# Side-chain swaps in a minibinder against EIIAB-Man

The target is EIIAB-Man from Selenomonadaceae, a component of the bacterial mannose-type phosphotransferase system; the sequence used may represent a single domain. The site is largely helical, with a few loop residues, and mixes nonpolar with polar side chains.

Target sequence: MLGIIVGTHGHLAEELVKTCAMICGEPENLKTVTLVPGEGPDDLIVKYNKAIEEMDTTNGVIILNDLFGGSPYNAACRIAINDEKCGVVTGVSLPMLIEVINYRLYSGDEADVQTAMEKAIEANGSGTQKFHKSQVEESEDKEGDDL

Starting binder, 65 residues: SRHFRRPTRGEYERAVRLLRRLGDPAMRERALELLERAYRGGYLYFFQRLVAHAAELVERAERAQ

Co-folded model of the target and the binder:
Amino acid sequence: MLGIIVGTHGHLAEELVKTCAMICGEPENLKTVTLVPGEGPDDLIVKYNKAIEEMDTTNGVIILNDLFGGSPYNAACRIAINDEKCGVVTGVSLPMLIEVINYRLYSGDEADVQTAMEKAIEANGSGTQKFHKSQVEESEDKEGDDL
Amino acid sequence: SRHFRRPTRGEYERAVRLLRRLGDPAMRERALELLERAYRGGYLYFFQRLVAHAAELVERAERAQ
Repeated sequence: MLGIIVGTHGHLAEELVKTCAMICGEPENLKTVTLVPGEGPDDLIVKYNKAIEEMDTTNGVIILNDLFGGSPYNAACRIAINDEKCGVVTGVSLPMLIEVINYRLYSGDEADVQTAMEKAIEANGSGTQKFHKSQVEESEDKEGDDL
Repeated sequence: SRHFRRPTRGEYERAVRLLRRLGDPAMRERALELLERAYRGGYLYFFQRLVAHAAELVERAERAQ
């Protein structure tokens, strides 16, 4: 199975997973790692290694971080550099987390960490939409002209 | 709607028929459970991703026949 770790500054990881559970139900084989005040990268490496030990990593592990260049990211990269089945993606969001969970469901034993990373990045793009009042006014004007 | 919407009943019924074509019984059961959750919760993005993954997998399996 592909393992999923959400690693963030503060409690963001826990809140993202709680919110994900509201939408997708309780995700299996998923752990959170949090940076609390007073901790550094070495403390996070211990937390990541413990999470990895407690999960099914047969298909590897993807680590989803909040901020590129932050301590949770830097610690995750120090793990990933030594494990070809470990991948790291930053900018974690609900669309990203949902996509990785879905990819894992449909891939089963064929799940692959590098493919999961590609899906995660794509979901941030496709899962981000914009809306402004002008889109409605412009669309309505064009439809009215055609009638 | 063009800007705000939920999955429609027709979309849900079509998605159920698609997911029933998944070959793995455990995957099929779980995907159907998640689809119902997405539909009842009005989670359009999650619903669309469940369907897209299933469509891709069903198409791949049918091409291999």

All structures and binding outcomes described here come from prediction, and none has been measured. Each candidate makes one swap in the best design so far and is compared with it.

## Around target Tyr106 and Lys119

The first candidate, A54L, enlarges an alanine in binder helix 3 that rests against target Tyr106. The swap likely makes a looser binder. No reliable complex is predicted, so crowding by leucine is only a possible explanation.

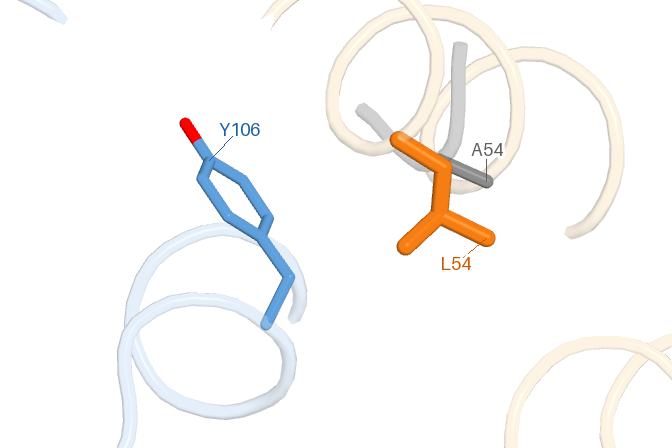
Binder swap A54L beside target Tyr106, with the old side chain in gray, the new one in orange and the target residue in blue. Dashes in these pictures mark polar contacts in a single prediction; the text goes by what most predictions agree on, which may be fewer bonds.

Binder Ala31 meets the same tyrosine from helix 2. With A31M, predicted binding gets worse. The binder's placement becomes uncertain, perhaps because methionine needs more room than the position offers.

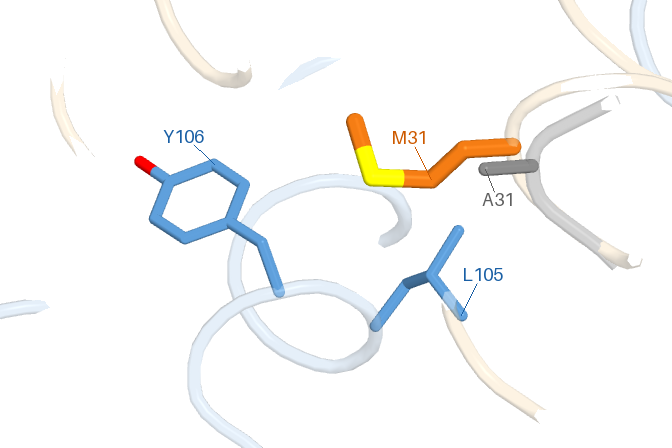
A31M with target Leu105 and Tyr106.

E56Y replaces a helix 3 glutamate that only grazes target Lys119. This variant is thought to leave the binder about as able to bind as before. The tyrosine finds no lasting partner, while binder Arg37 gains hydrogen bonds to the backbone of target Ala21, Met22 and Ile23 without evident benefit. The swap is not kept.

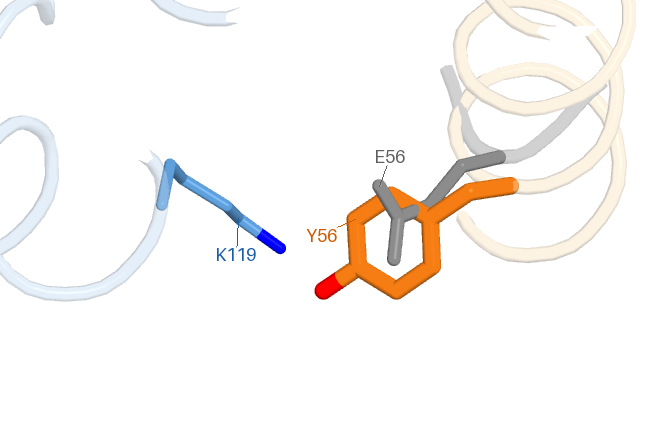
E56Y with target Lys119.

A54M puts a flexible, unbranched chain in place of the helix 3 alanine touching target Tyr106. The predicted effect is unfavorable for binding. No bound arrangement emerges clearly, suggesting that flexibility does not offset the added volume.

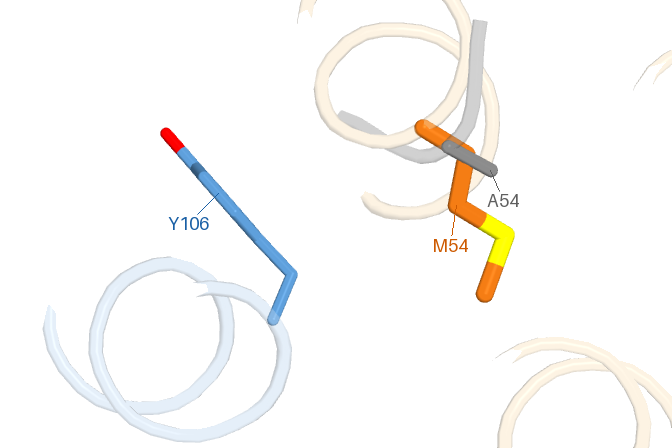
A54M with target Tyr106.

A31Y introduces an aromatic ring where the helix 2 alanine contacts target Tyr106. It likely loosens binding. Two tyrosines can stack, but the modelled complex is too uncertain to show any such pairing, and size may again be the obstacle.

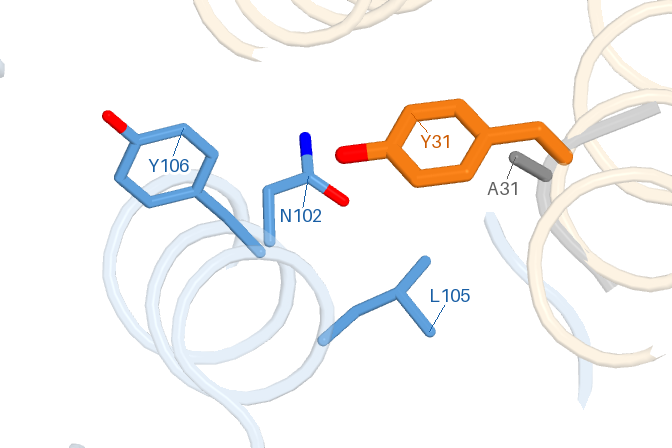
A31Y with target Asn102, Leu105 and Tyr106.

Binder Met27, in helix 2, also lies against target Tyr106. With M27W, computed binding weakens. The binder has no dependable placement, possibly because a rigid indole cannot adapt to the surface as methionine does.

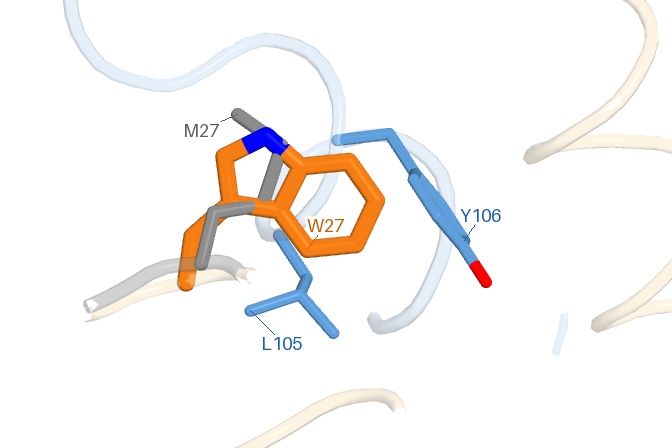
M27W with target Leu105 and Tyr106.

A54V adds just two methyl groups to the helix 3 alanine beside target Tyr106. The variant is expected to be less able to bind. Its docking is unresolved; even this increase may be too much, and valine also suits helices less well.

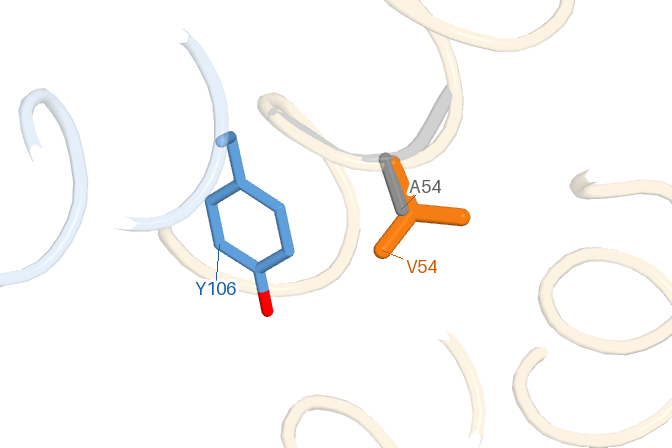
A54V with target Tyr106.

## Helix 3 along the target's Pro95 to Tyr106 stretch

Y45T shortens a binder tyrosine that covers target Pro95 and Gly127. The computed effect on binding is unfavorable. No well-defined complex results, and threonine is plausibly too small to span this patch.

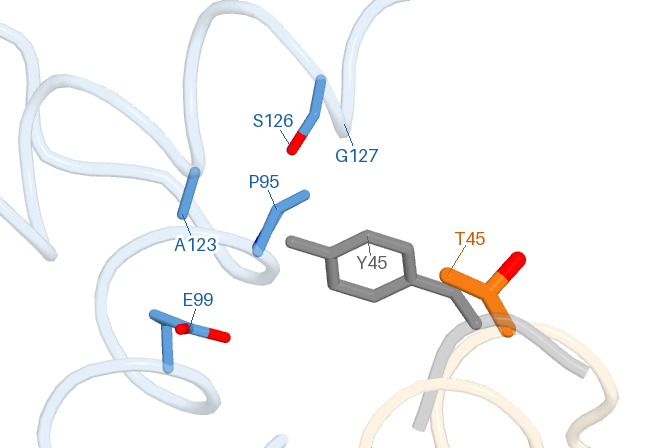
Y45T with target Pro95, Gly127 and neighboring residues.

A54I exchanges the alanine against target Tyr106 for a bulky, branched residue. It likely gives a looser binder, again with no trustworthy bound structure. Leucine, methionine, valine and isoleucine all fare worse than alanine, which points to limited space. The starting sequence remains the best design so far.

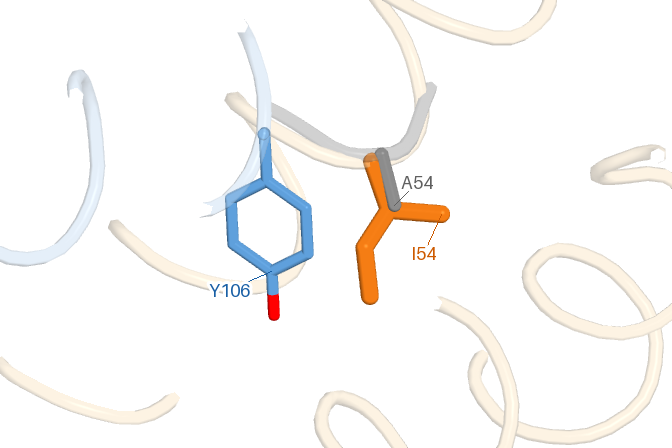
A54I with target Tyr106.

Binder Phe46 sits against target Ile23, Cys24, Ile98 and Asn102. With F46Q, predicted binding gets much better. Glutamine retains contact with target Ile23 and Cys24 and forms a hydrogen bond to Asn102. Binder Tyr43 now also reaches target Met22, and binder Tyr45 reaches target Ile98. An amide probably complements the asparagine better than a phenyl ring does, and its slimmer shape may let neighbors settle closer. F46Q is carried forward.

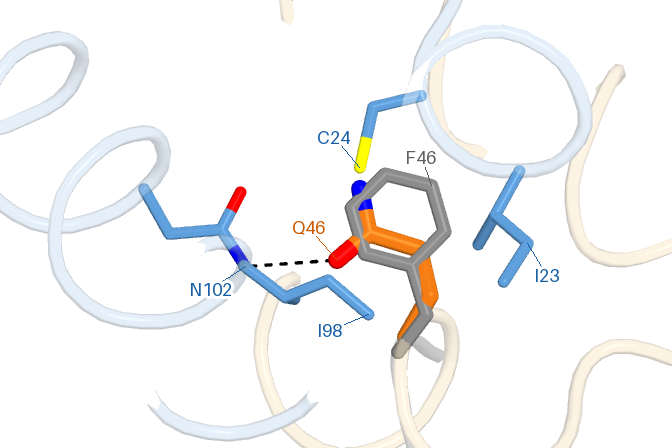
F46Q with target Ile23, Cys24, Ile98 and Asn102.

## Helices 1 and 2, facing target Tyr106 and Cys24

L19Q changes a helix 1 leucine that only brushes target Tyr106. The variant is thought to be better able to bind. Glutamine hydrogen-bonds to that tyrosine, and binder Arg30 gains a hydrogen bond to the backbone of target Cys24. Turning a marginal contact into a directed polar one may explain the gain. L19Q joins F46Q in the best design so far.

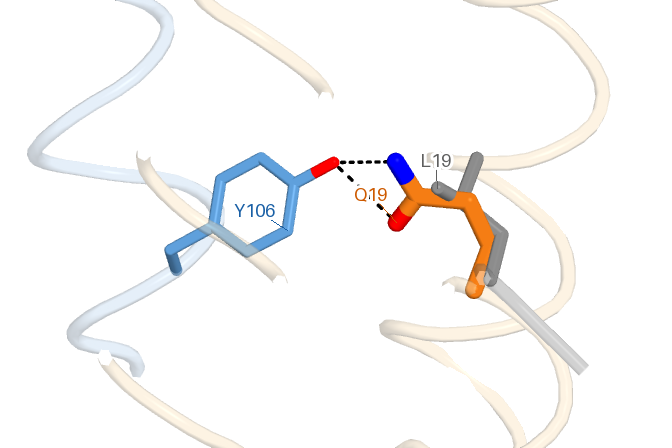
L19Q with target Tyr106.

A31L places leucine at the helix 2 alanine adjoining target Tyr106. The predicted effect is strongly unfavorable. As with methionine and tyrosine here, the binder cannot be placed with confidence, consistent with a gap that admits only a small side chain.

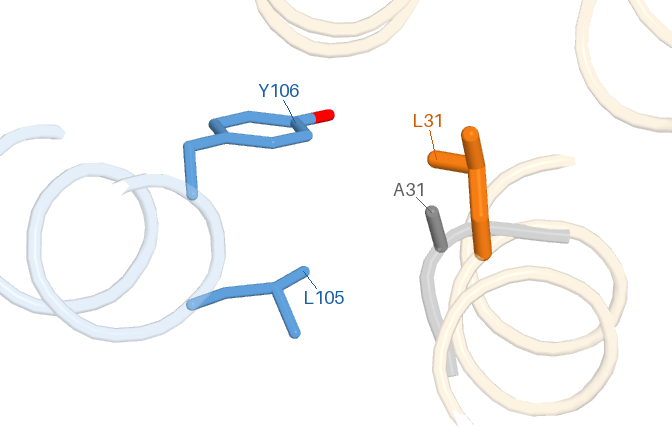
A31L with target Leu105 and Tyr106.

R37S trims a helix 2 arginine that hydrogen-bonds to the backbone of target Met22 and lies along Ile23 and Cys24. It likely makes the binder looser. Serine keeps no stable contact, presumably for lack of reach. Binder Gln46 picks up contact with target Cys24, but binder Arg30 loses its hydrogen bond to that residue's backbone.

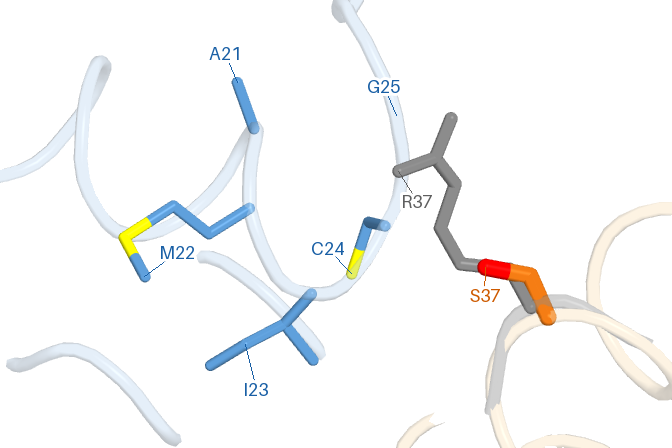
R37S with target residues Ala21 through Gly25.

Q19M replaces the binder glutamine that hydrogen-bonds to target Tyr106 with a nonpolar chain of similar length. Modelled binding gets worse. Methionine only skims the tyrosine, and the bond from binder Arg30 to target Cys24 disappears. The amide, more than the length, therefore seems to matter.

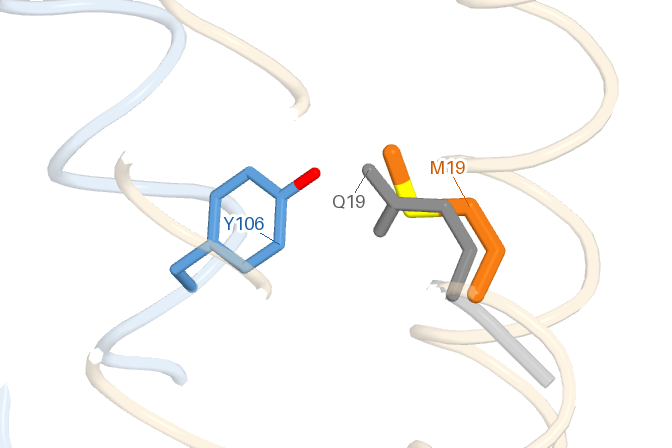
Q19M with target Tyr106.

## Across the site, from target Phe131 to Tyr106

F4W enlarges a binder loop phenylalanine that leans on target Phe131. The variant is expected to bind about equally well and is not retained. Tryptophan touches the same partner, so its extra surface apparently goes unused.

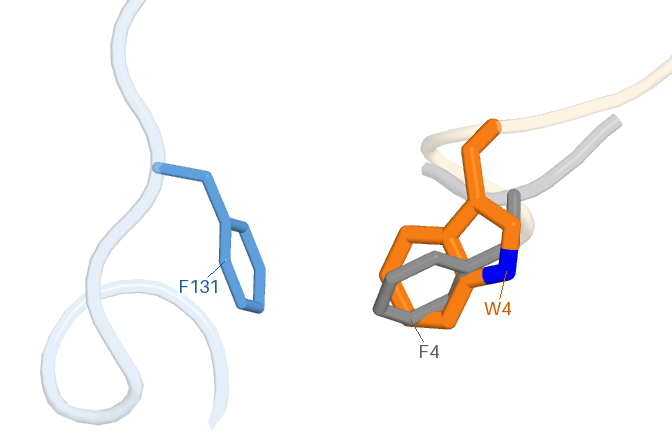
F4W with target Phe131.

R49A substitutes alanine for the helix 3 arginine that forms a salt bridge with target Glu99. The computed effect is unfavorable for binding. Alanine makes only a glancing contact with target Asn102, and loss of the charge pair is the probable cause.

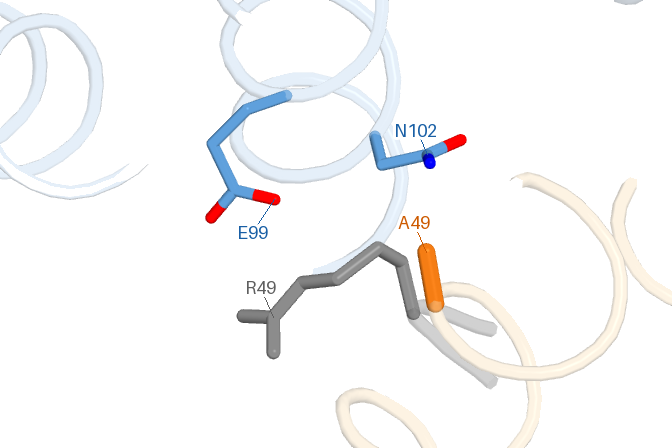
R49A with target Glu99 and Asn102.

Y45W alters the helix 3 tyrosine now lying on target Pro95, Ile98 and Gly127. It likely makes a tighter binder. Tryptophan keeps those contacts, extends to target Ala123 and Ser126, and hydrogen-bonds to both the backbone and side chain of Ser126. Elsewhere, binder Met27 gains packing against target Leu105 and binder Arg49 against target Glu99, while binder Tyr43 leaves target Met22. Together with the threonine result, this suggests that the patch rewards a broad ring, helped by the indole's hydrogen-bond donor. Y45W is carried forward.

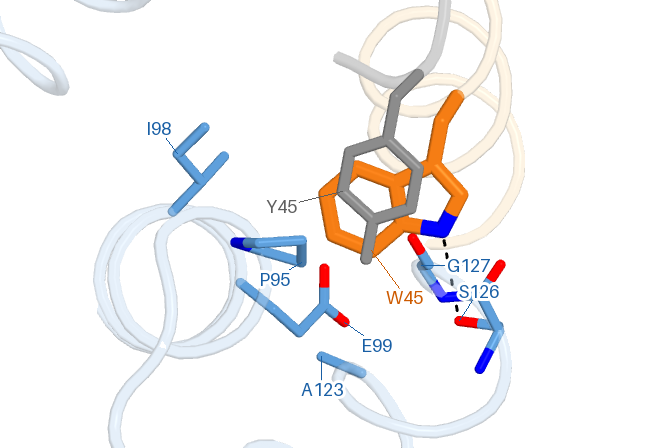
Y45W with target Pro95, Ile98, Glu99, Ala123, Ser126 and Gly127.

Q19F offers target Tyr106 an aromatic neighbor in place of its hydrogen-bonded glutamine in binder helix 1. Predicted binding gets much worse. Phenylalanine scarcely meets the tyrosine, binder Leu22 and Leu57 lose contact with it, and binder His53 separates from target Asn102. Beyond removing the hydrogen bond, the ring may disturb the surrounding packing.

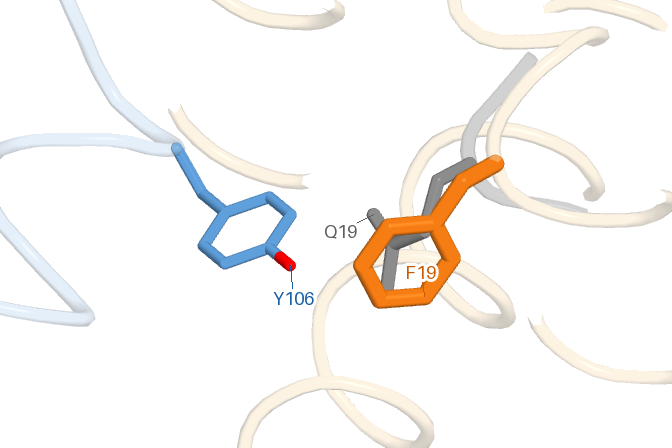
Q19F with target Tyr106.

## The interface as a whole

The best design overall carries L19Q, Y45W and F46Q and is predicted to bind far better than the starting binder, with a confidently modelled interface.

Final sequence: SRHFRRPTRGEYERAVRLQRRLGDPAMRERALELLERAYRGGYLWQFQRLVAHAAELVERAERAQ

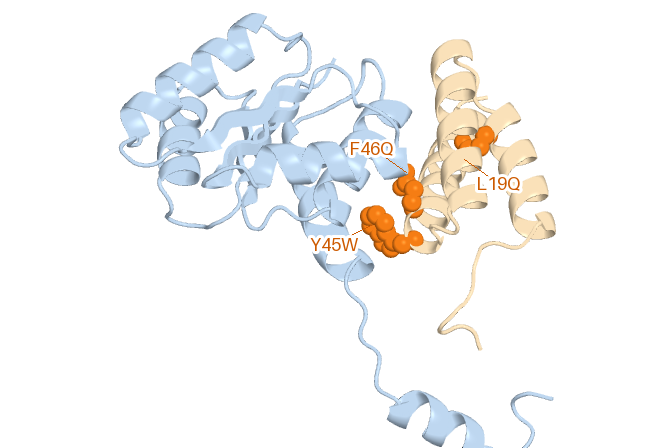
The final complex, with the target in pale blue, the binder in pale orange and the side chains changed by L19Q, Y45W and F46Q as orange spheres.

The predictions favor a binder that closely surrounds target Tyr106. Binder Leu22, Met27, Ala31, Leu50, His53 and Leu57 supply the packing, and glutamine at position 19 adds a hydrogen bond. Along binder helix 3, they favor tryptophan at 45 for the target patch around Pro95 and Ser126, glutamine at 46 for target Asn102, and arginine at 49 for target Glu99, which also hydrogen-bonds to binder His53. Long arginines at binder positions 30 and 37 reach the region around target Cys24, and either phenylalanine or tryptophan serves at binder position 4.

The predictions argue against enlarging binder Ala31 or Ala54, placing tryptophan at 27, making position 19 nonpolar, or cutting back to a small residue at 37, 45 or 49. Added bulk helps at binder position 45, whereas opposite target Asn102 and Tyr106 the predicted gains come from well-placed amides.